# A helical minibinder against an HNH nuclease domain protein

A tryptophan, with its broad indole ring, was the landmark of this largely helical site. The target was an HNH nuclease domain-containing protein from an unclassified Frankia, and the binder was an 86-residue miniprotein. All structures and effects on binding came from computational prediction, not measurement.

Target sequence: MTTETLTRPGKRSGAKVPRVKVCECGRKHYRWGSLCDSCAWNQLPLNERRARTKAKVTIRNARIAENGGRGVSKKELKEIRESGPCGYCGAKATETDHVHGLAAGGRDTADNIIPVCQHCSRSKGARSLLIWNRWDLVCRALVMNVPAVQRELARISGEIQDEVPAAA

Starting binder: QKNKSALEEFRILSKEYIKKILKTAKDANEERKKFAKESSDSGDDSDTEEIFRRILFDKLQKILRPFMKRINRLERRHRRRRRRRR

The two are predicted to dock like this:
Amino acid sequence: MTTETLTRPGKRSGAKVPRVKVCECGRKHYRWGSLCDSCAWNQLPLNERRARTKAKVTIRNARIAENGGRGVSKKELKEIRESGPCGYCGAKATETDHVHGLAAGGRDTADNIIPVCQHCSRSKGARSLLIWNRWDLVCRALVMNVPAVQRELARISGEIQDEVPAAA
Amino acid sequence: QKNKSALEEFRILSKEYIKKILKTAKDANEERKKFAKESSDSGDDSDTEEIFRRILFDKLQKILRPFMKRINRLERRHRRRRRRRR
Repeated sequence: MTTETLTRPGKRSGAKVPRVKVCECGRKHYRWGSLCDSCAWNQLPLNERRARTKAKVTIRNARIAENGGRGVSKKELKEIRESGPCGYCGAKATETDHVHGLAAGGRDTADNIIPVCQHCSRSKGARSLLIWNRWDLVCRALVMNVPAVQRELARISGEIQDEVPAAA
Repeated sequence: QKNKSALEEFRILSKEYIKKILKTAKDANEERKKFAKESSDSGDDSDTEEIFRRILFDKLQKILRPFMKRINRLERRHRRRRRRRR
């Protein structure tokens, strides 16, 4: 990342600030092309959608195996999603979030997954807590004593997290 | 100058402030538990809990405000150095 300044693309490497566009369905988006992600996805043939989904699952499973940990089942994910409000803002949770993203080396284990609302999930995406830059929400998670956020912040800071042991 | 120094400075500064907010949150939650036990009457007081959460949130925000200012200055300084490199 930082060692490739001359070649690192960054958000500003030849890229422009994305303009807001309006899809035919009325949804605002920032992607290339005229359609939002949902409409572009729905125009793909079914076989192509299935192939892309299978590829995503394959990549995800490879990352889970590579990062360690045994993974969580769909039943466990449902239990986490229903265990409480959004760990970042306190609103009703509708999804889950890997606080330390899988692509960044995070494990698919309960100690790294929290319930989240759609707004926090979409806003954060796969970003780390540092890059997400929503310190108001990170502070709320700390106030609510959310263990996965405490663990991830301790990991980022280089501290050994022996105050709140991981489940495994 | 190399950008390795800029990323290293960012990481060091971030670690410093993250440690501060973690310790502050832990200490405050410990104090809250002691206060609730010592002043607890016959009932639960969710309004008192909400007040403590708000106070802790404001305290954490105060810690992070100067951190964000320092990060912004660091990024501007290193951005200038990158633009001047060959």

Each trial edited the incumbent, the best design so far, and was compared with it. Edited residues always belong to the binder.

## The helices facing Trp135 and Val143

Trial 1, p.Arg53Lys, had a neutral predicted effect and left the incumbent in place. In binder helix 2, either side chain lay against target Val143, suggesting that the aliphatic stem mattered more than the type of charged tip.

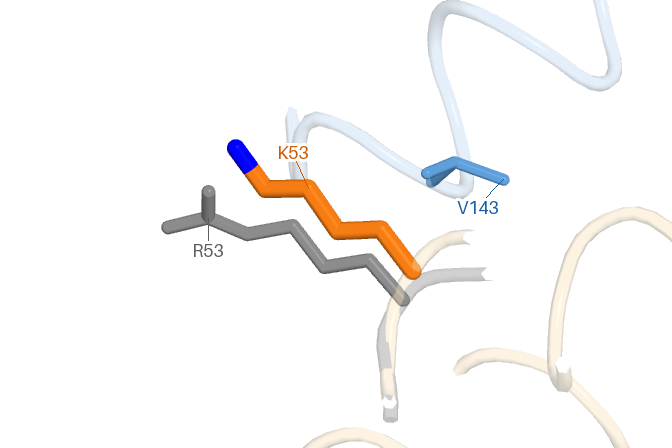
Position 53 with p.Arg53Lys beside target Val143, with the old side chain gray, the new one orange and target residues blue. The close-ups each come from a single predicted structure, whose polar contacts are dashed; the text follows the consensus of the predictions, so the two can differ.

Trial 2, p.Ile18Met, ranked worse. In helix 1, isoleucine had nestled among target Trp135, Leu153, Ile156 and Ser157. Methionine exchanged Ser157 for Leu130, and the binder shifted, bringing its Ile21 against target Cys139. The compact, branched side chain probably fitted this hydrophobic patch better.

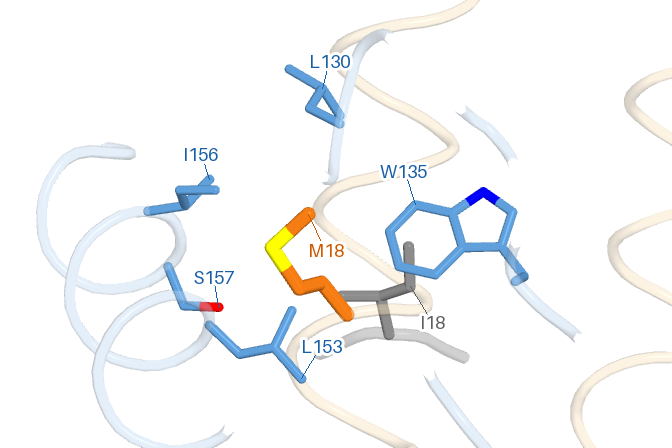
The p.Ile18Met edit among target Leu130, Trp135, Leu153, Ile156 and Ser157.

Trial 3, p.Ile21Val/p.Arg32Leu/p.Phe57His, was far inferior by the score. The shorter Val21 only grazed target Leu142, while His57 brushed Val143 where phenylalanine had covered target Cys139, Arg140 and Val143. Position 32 stayed clear of the target. Lost hydrophobic packing plausibly explained the penalty and the binder's displacement.

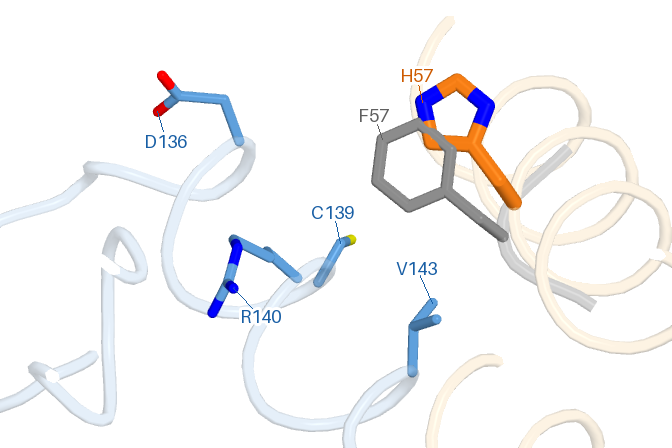
The p.Phe57His edit near target Asp136, Cys139, Arg140 and Val143.

For trial 4, p.Asn3His/p.Ile18Trp/p.Arg53Leu, the predicted effect was strongly negative. The binder could not be placed reliably. Asn3 had been free of the target, whereas Ile18 and Arg53 had both touched it. Crowding by tryptophan was a possible cause, but was not isolated.

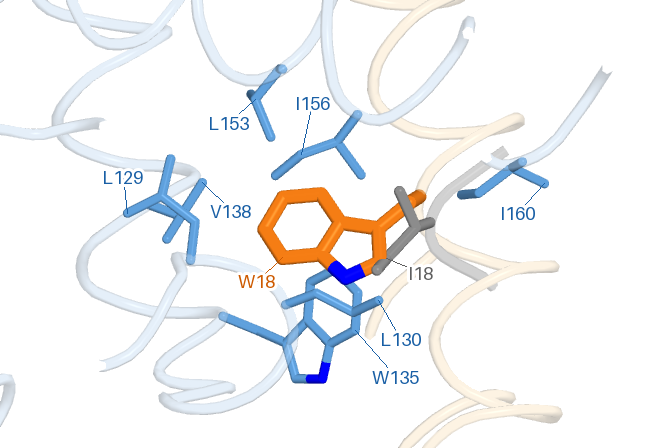
The p.Ile18Trp edit with target Leu129, Leu130, Trp135, Val138, Leu153, Ile156 and Ile160.

Trial 5, p.Ile21Leu, ranked better and became the incumbent. This helix 1 side chain moved from target Leu142 to Cys139, and binder Lys26 gained a salt bridge to target Glu159. Leucine branches farther from the backbone than isoleucine, which may have let the helix settle more favorably.

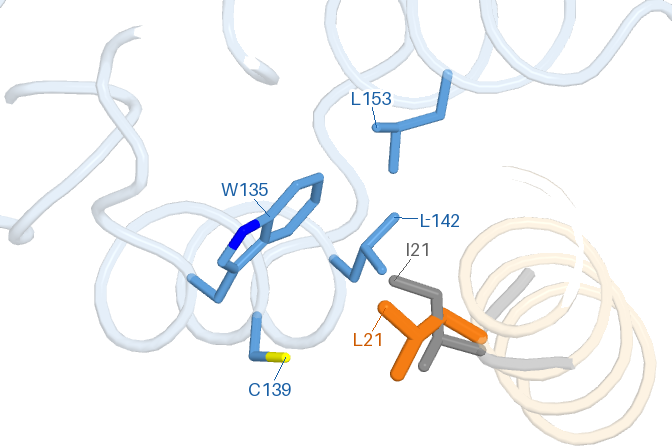
The p.Ile21Leu edit among target Trp135, Cys139, Leu142 and Leu153.

Trial 6, p.Ser14Tyr/p.Lys19Arg/p.Leu60Ile, ranked far worse. Tyr14 pressed against target Leu130 and Trp135, where serine had only skimmed Leu130, and Arg19 replaced packing against target Ser157 with a hydrogen bond to its backbone. However, Ile60 kept target Cys139 but lost Leu142. Binder Phe10 also left Leu130, and the Lys26 salt bridge disappeared. The new contacts apparently could not offset these losses.

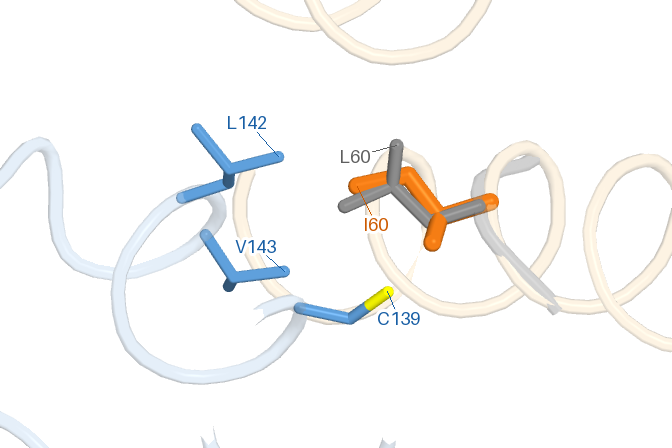
The p.Leu60Ile edit beside target Cys139, Leu142 and Val143.

## The margins of the interface

Trial 7, p.Arg79Gln, ranked level with the incumbent and was not kept. Neither residue engaged the target from this late position in helix 2, so the charge there seemed dispensable.

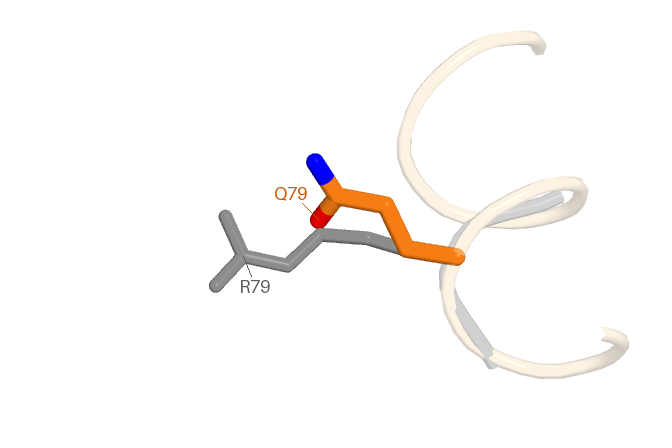
The p.Arg79Gln edit, with the old binder overlaid on the new pose and no target residue near enough to draw.

The predicted effect of trial 8, p.Tyr17Leu, was negligible, and the incumbent stood. Leucine reached target Trp135, whereas tyrosine had made no lasting contact. An extra hydrophobic contact thus did not guarantee a gain.

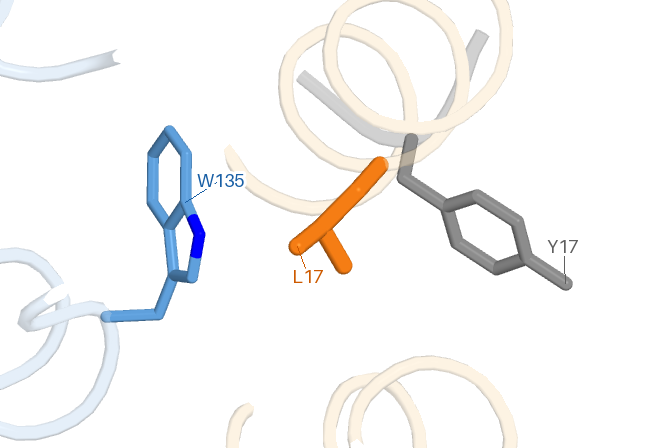
The p.Tyr17Leu edit beside target Trp135.

Trial 9, p.Phe10Met/p.Arg32Val/p.Met68Ile, proved far inferior by the score. All three positions disengaged: 10 from target Leu130, 68 from Trp135, and 32 from its faint contact with Val143 and Asn145. Binder Ala25 also left target Leu142, and the Lys26 salt bridge broke. The combined loss of packing probably outweighed new contacts from binder Leu21 and Arg53.

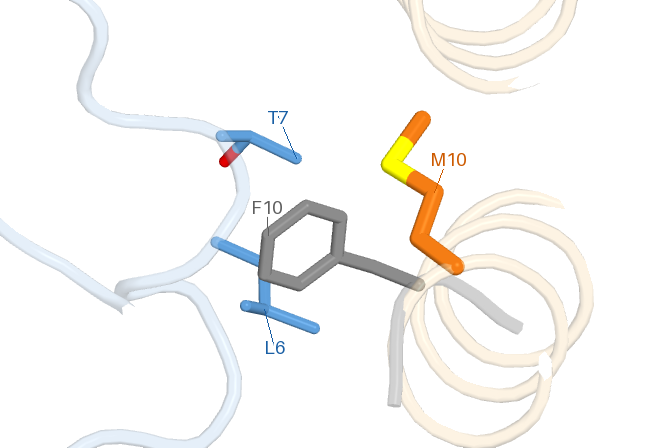
The p.Phe10Met edit near target Leu6 and Thr7, with the old binder overlaid on the new pose.

## Along the target helix bearing Leu153

Trial 10, p.Leu22Lys, had a large negative predicted effect. Leucine, in helix 1, had rested on target Gln150, Leu153 and Ala154. Lysine lost Gln150 and formed a salt bridge with target Glu159. The ion pair seemingly could not repay the cost of putting a charge on a mostly nonpolar surface.

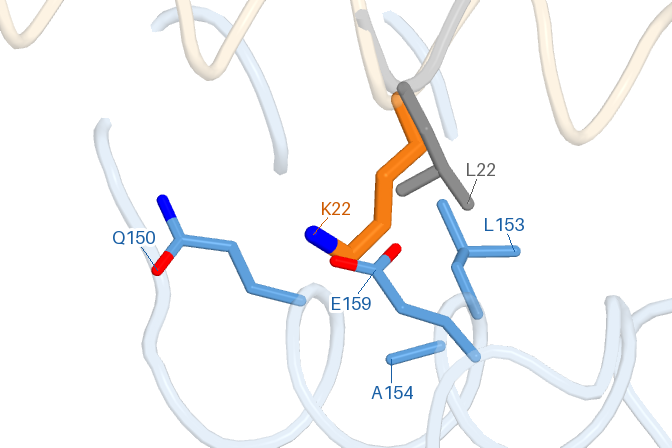
The p.Leu22Lys edit with target Gln150, Leu153, Ala154 and Glu159, the old binder overlaid on the new pose.

Trial 11, p.Arg11Asn/p.Leu22Glu/p.Met68Gly, ranked far worse. No dependable binding geometry emerged. The edits replaced side chains that had met target Leu130, the Leu153 patch and Trp135, respectively. The result was consistent with position 22 disfavoring either charge, although helix-destabilizing glycine or the shorter Asn11 could have contributed.

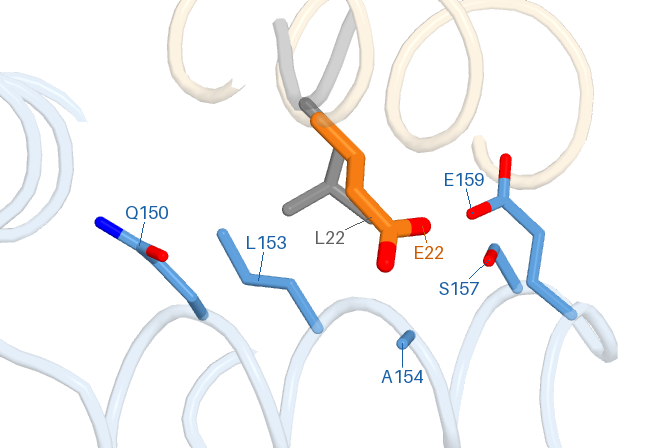
The p.Leu22Glu edit overlaid on the earlier pose, with target Gln150, Leu153, Ala154, Ser157 and Glu159.

Trial 12, p.Lys15Phe/p.Ile18Trp/p.Asn29Gln, was much inferior by the score. The binder's placement was again uncertain. Lys15 had lain against target Ile156 and Ser157, and Asn29 had hydrogen-bonded to target Asn145. The recurrence of Trp18 strengthened the suspicion of crowding without proving it.

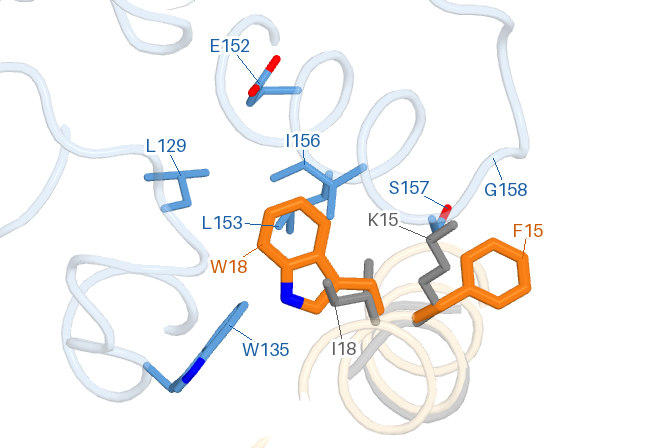
The p.Ile18Trp and p.Lys15Phe edits overlaid on the earlier pose, with target Leu129, Trp135, Glu152, Leu153, Ile156, Ser157 and Gly158.

For trial 13, p.Lys15Ile/p.Lys26Arg/p.Glu75Phe, the predicted effect was positive, and all three edits entered the incumbent. Ile15 kept target Ser157 but lost Ile156, while binder Ile18 left Ser157. Arg26 preserved the salt bridge to target Glu159. Phe75, in helix 2, reached Leu6 in a target loop that glutamate had not engaged. This hydrophobic contact may have helped, but no edit was tested alone.

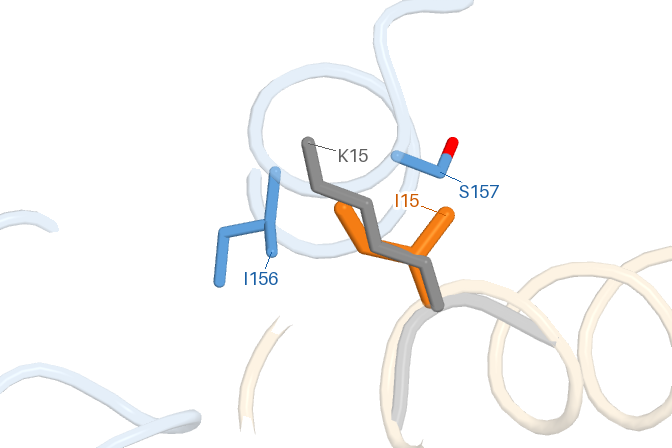
The p.Lys15Ile edit beside target Ile156 and Ser157, with the old binder overlaid on the new pose.

## Around Trp135 and Cys139

Trial 14, p.Ser14Asn/p.Arg26Tyr/p.Leu60Thr, ranked far below the incumbent. Asn14 sat more closely against target Leu130 and Trp135 than serine had, hydrogen-bonding to the latter. Tyr26 traded the salt bridge for contact with target Pro165, and Thr60 lost target Leu142 while keeping Cys139. Either loss, or the larger residue at 14, could have been responsible.

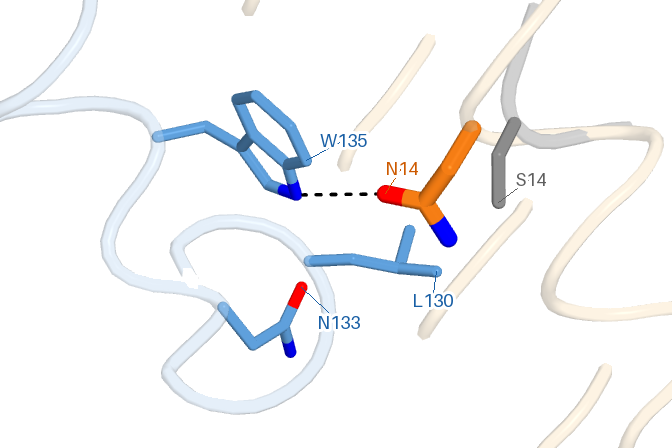
The p.Ser14Asn edit with target Leu130, Asn133 and Trp135.

Trial 15, p.Ser14Gly/p.Ser39His/p.Phe57Trp, was equivalent by the score and was not adopted. Trp57 extended the ring's coverage from target Val143 to Cys139 and Arg140, but binder Leu64 lost target Asp136 and Cys139, perhaps cancelling the benefit. Gly14 remained marginal, and position 39 stayed off the interface.

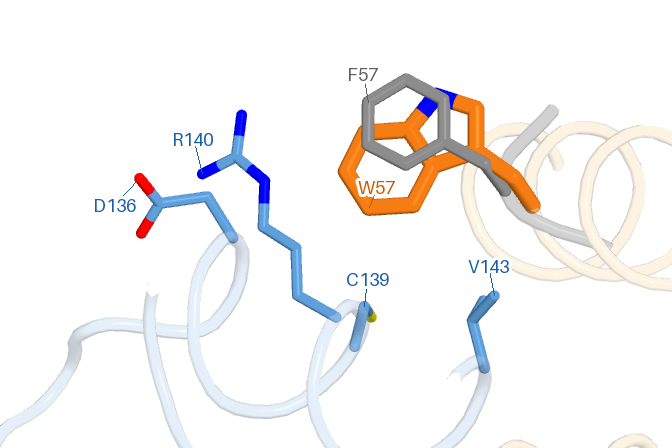
The p.Phe57Trp edit near target Asp136, Cys139, Arg140 and Val143.

Trial 16, p.Ala6Thr/p.Phe67Tyr/p.Met68Tyr, ranked about the same, leaving the incumbent unchanged. Both tyrosines maintained helix 2's packing against target Trp135, and Tyr67 added a hydrogen bond to it. Thr6 gave up a faint contact with target Leu6. Binder Phe57 gained contacts while Phe10 and Leu64 lost some, so the changes may have balanced.

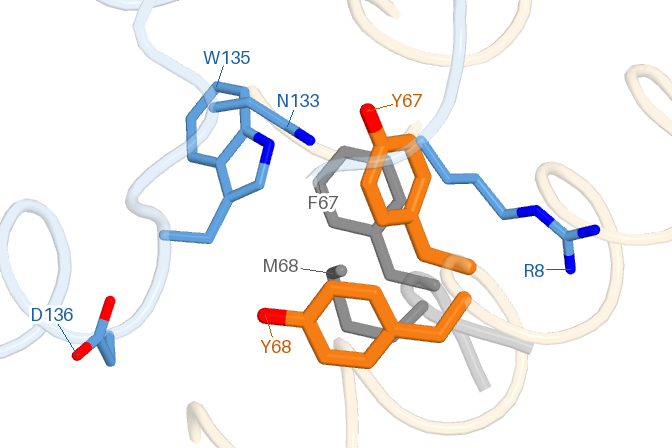
The p.Phe67Tyr and p.Met68Tyr edits with target Arg8, Asn133, Trp135 and Asp136.

## The complete interface

The best design carried p.Lys15Ile/p.Ile21Leu/p.Lys26Arg/p.Glu75Phe. It ranked far better than the start, and its interface was predicted with confidence.

Final binder: QKNKSALEEFRILSIEYIKKLLKTARDANEERKKFAKESSDSGDDSDTEEIFRRILFDKLQKILRPFMKRINRLFRRHRRRRRRRR

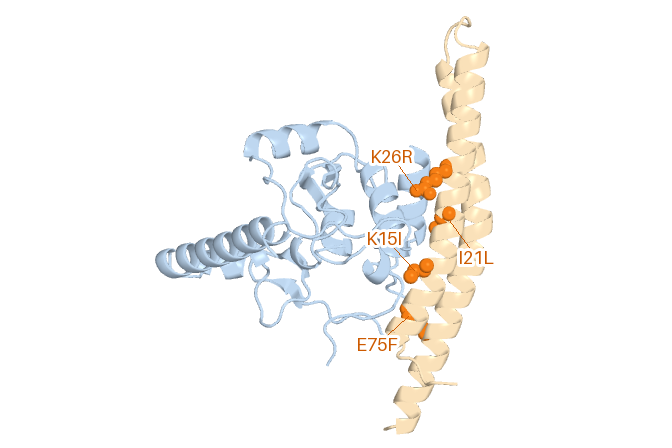
The final complex, with the target pale blue, the binder pale orange and side chains differing from the start as orange spheres.

The predictions favored a hydrophobic face spanning both binder helices. Single edits supported isoleucine at 18 against target Trp135, Leu153 and Ile156, leucine at 21 against Cys139, and leucine at 22 against Leu153 and Ala154. Combined edits suggested keeping leucine at 60 for target Leu142, a large aromatic at 57 for Val143, phenylalanine at 10 for Leu130, and bulky residues at 67 and 68 for Trp135. At the edges, the preferred design had Ile15 beside target Ser157, a positive charge at 26 for Glu159, and Phe75 against Leu6.

The predictions disfavored charge at 22 and methionine at 18. Less certainly, they argued against tryptophan at 18, larger residues at 14 and beta-branched residues at 60. Added hydrogen bonds or salt bridges brought no predicted advantage when existing packing was lost.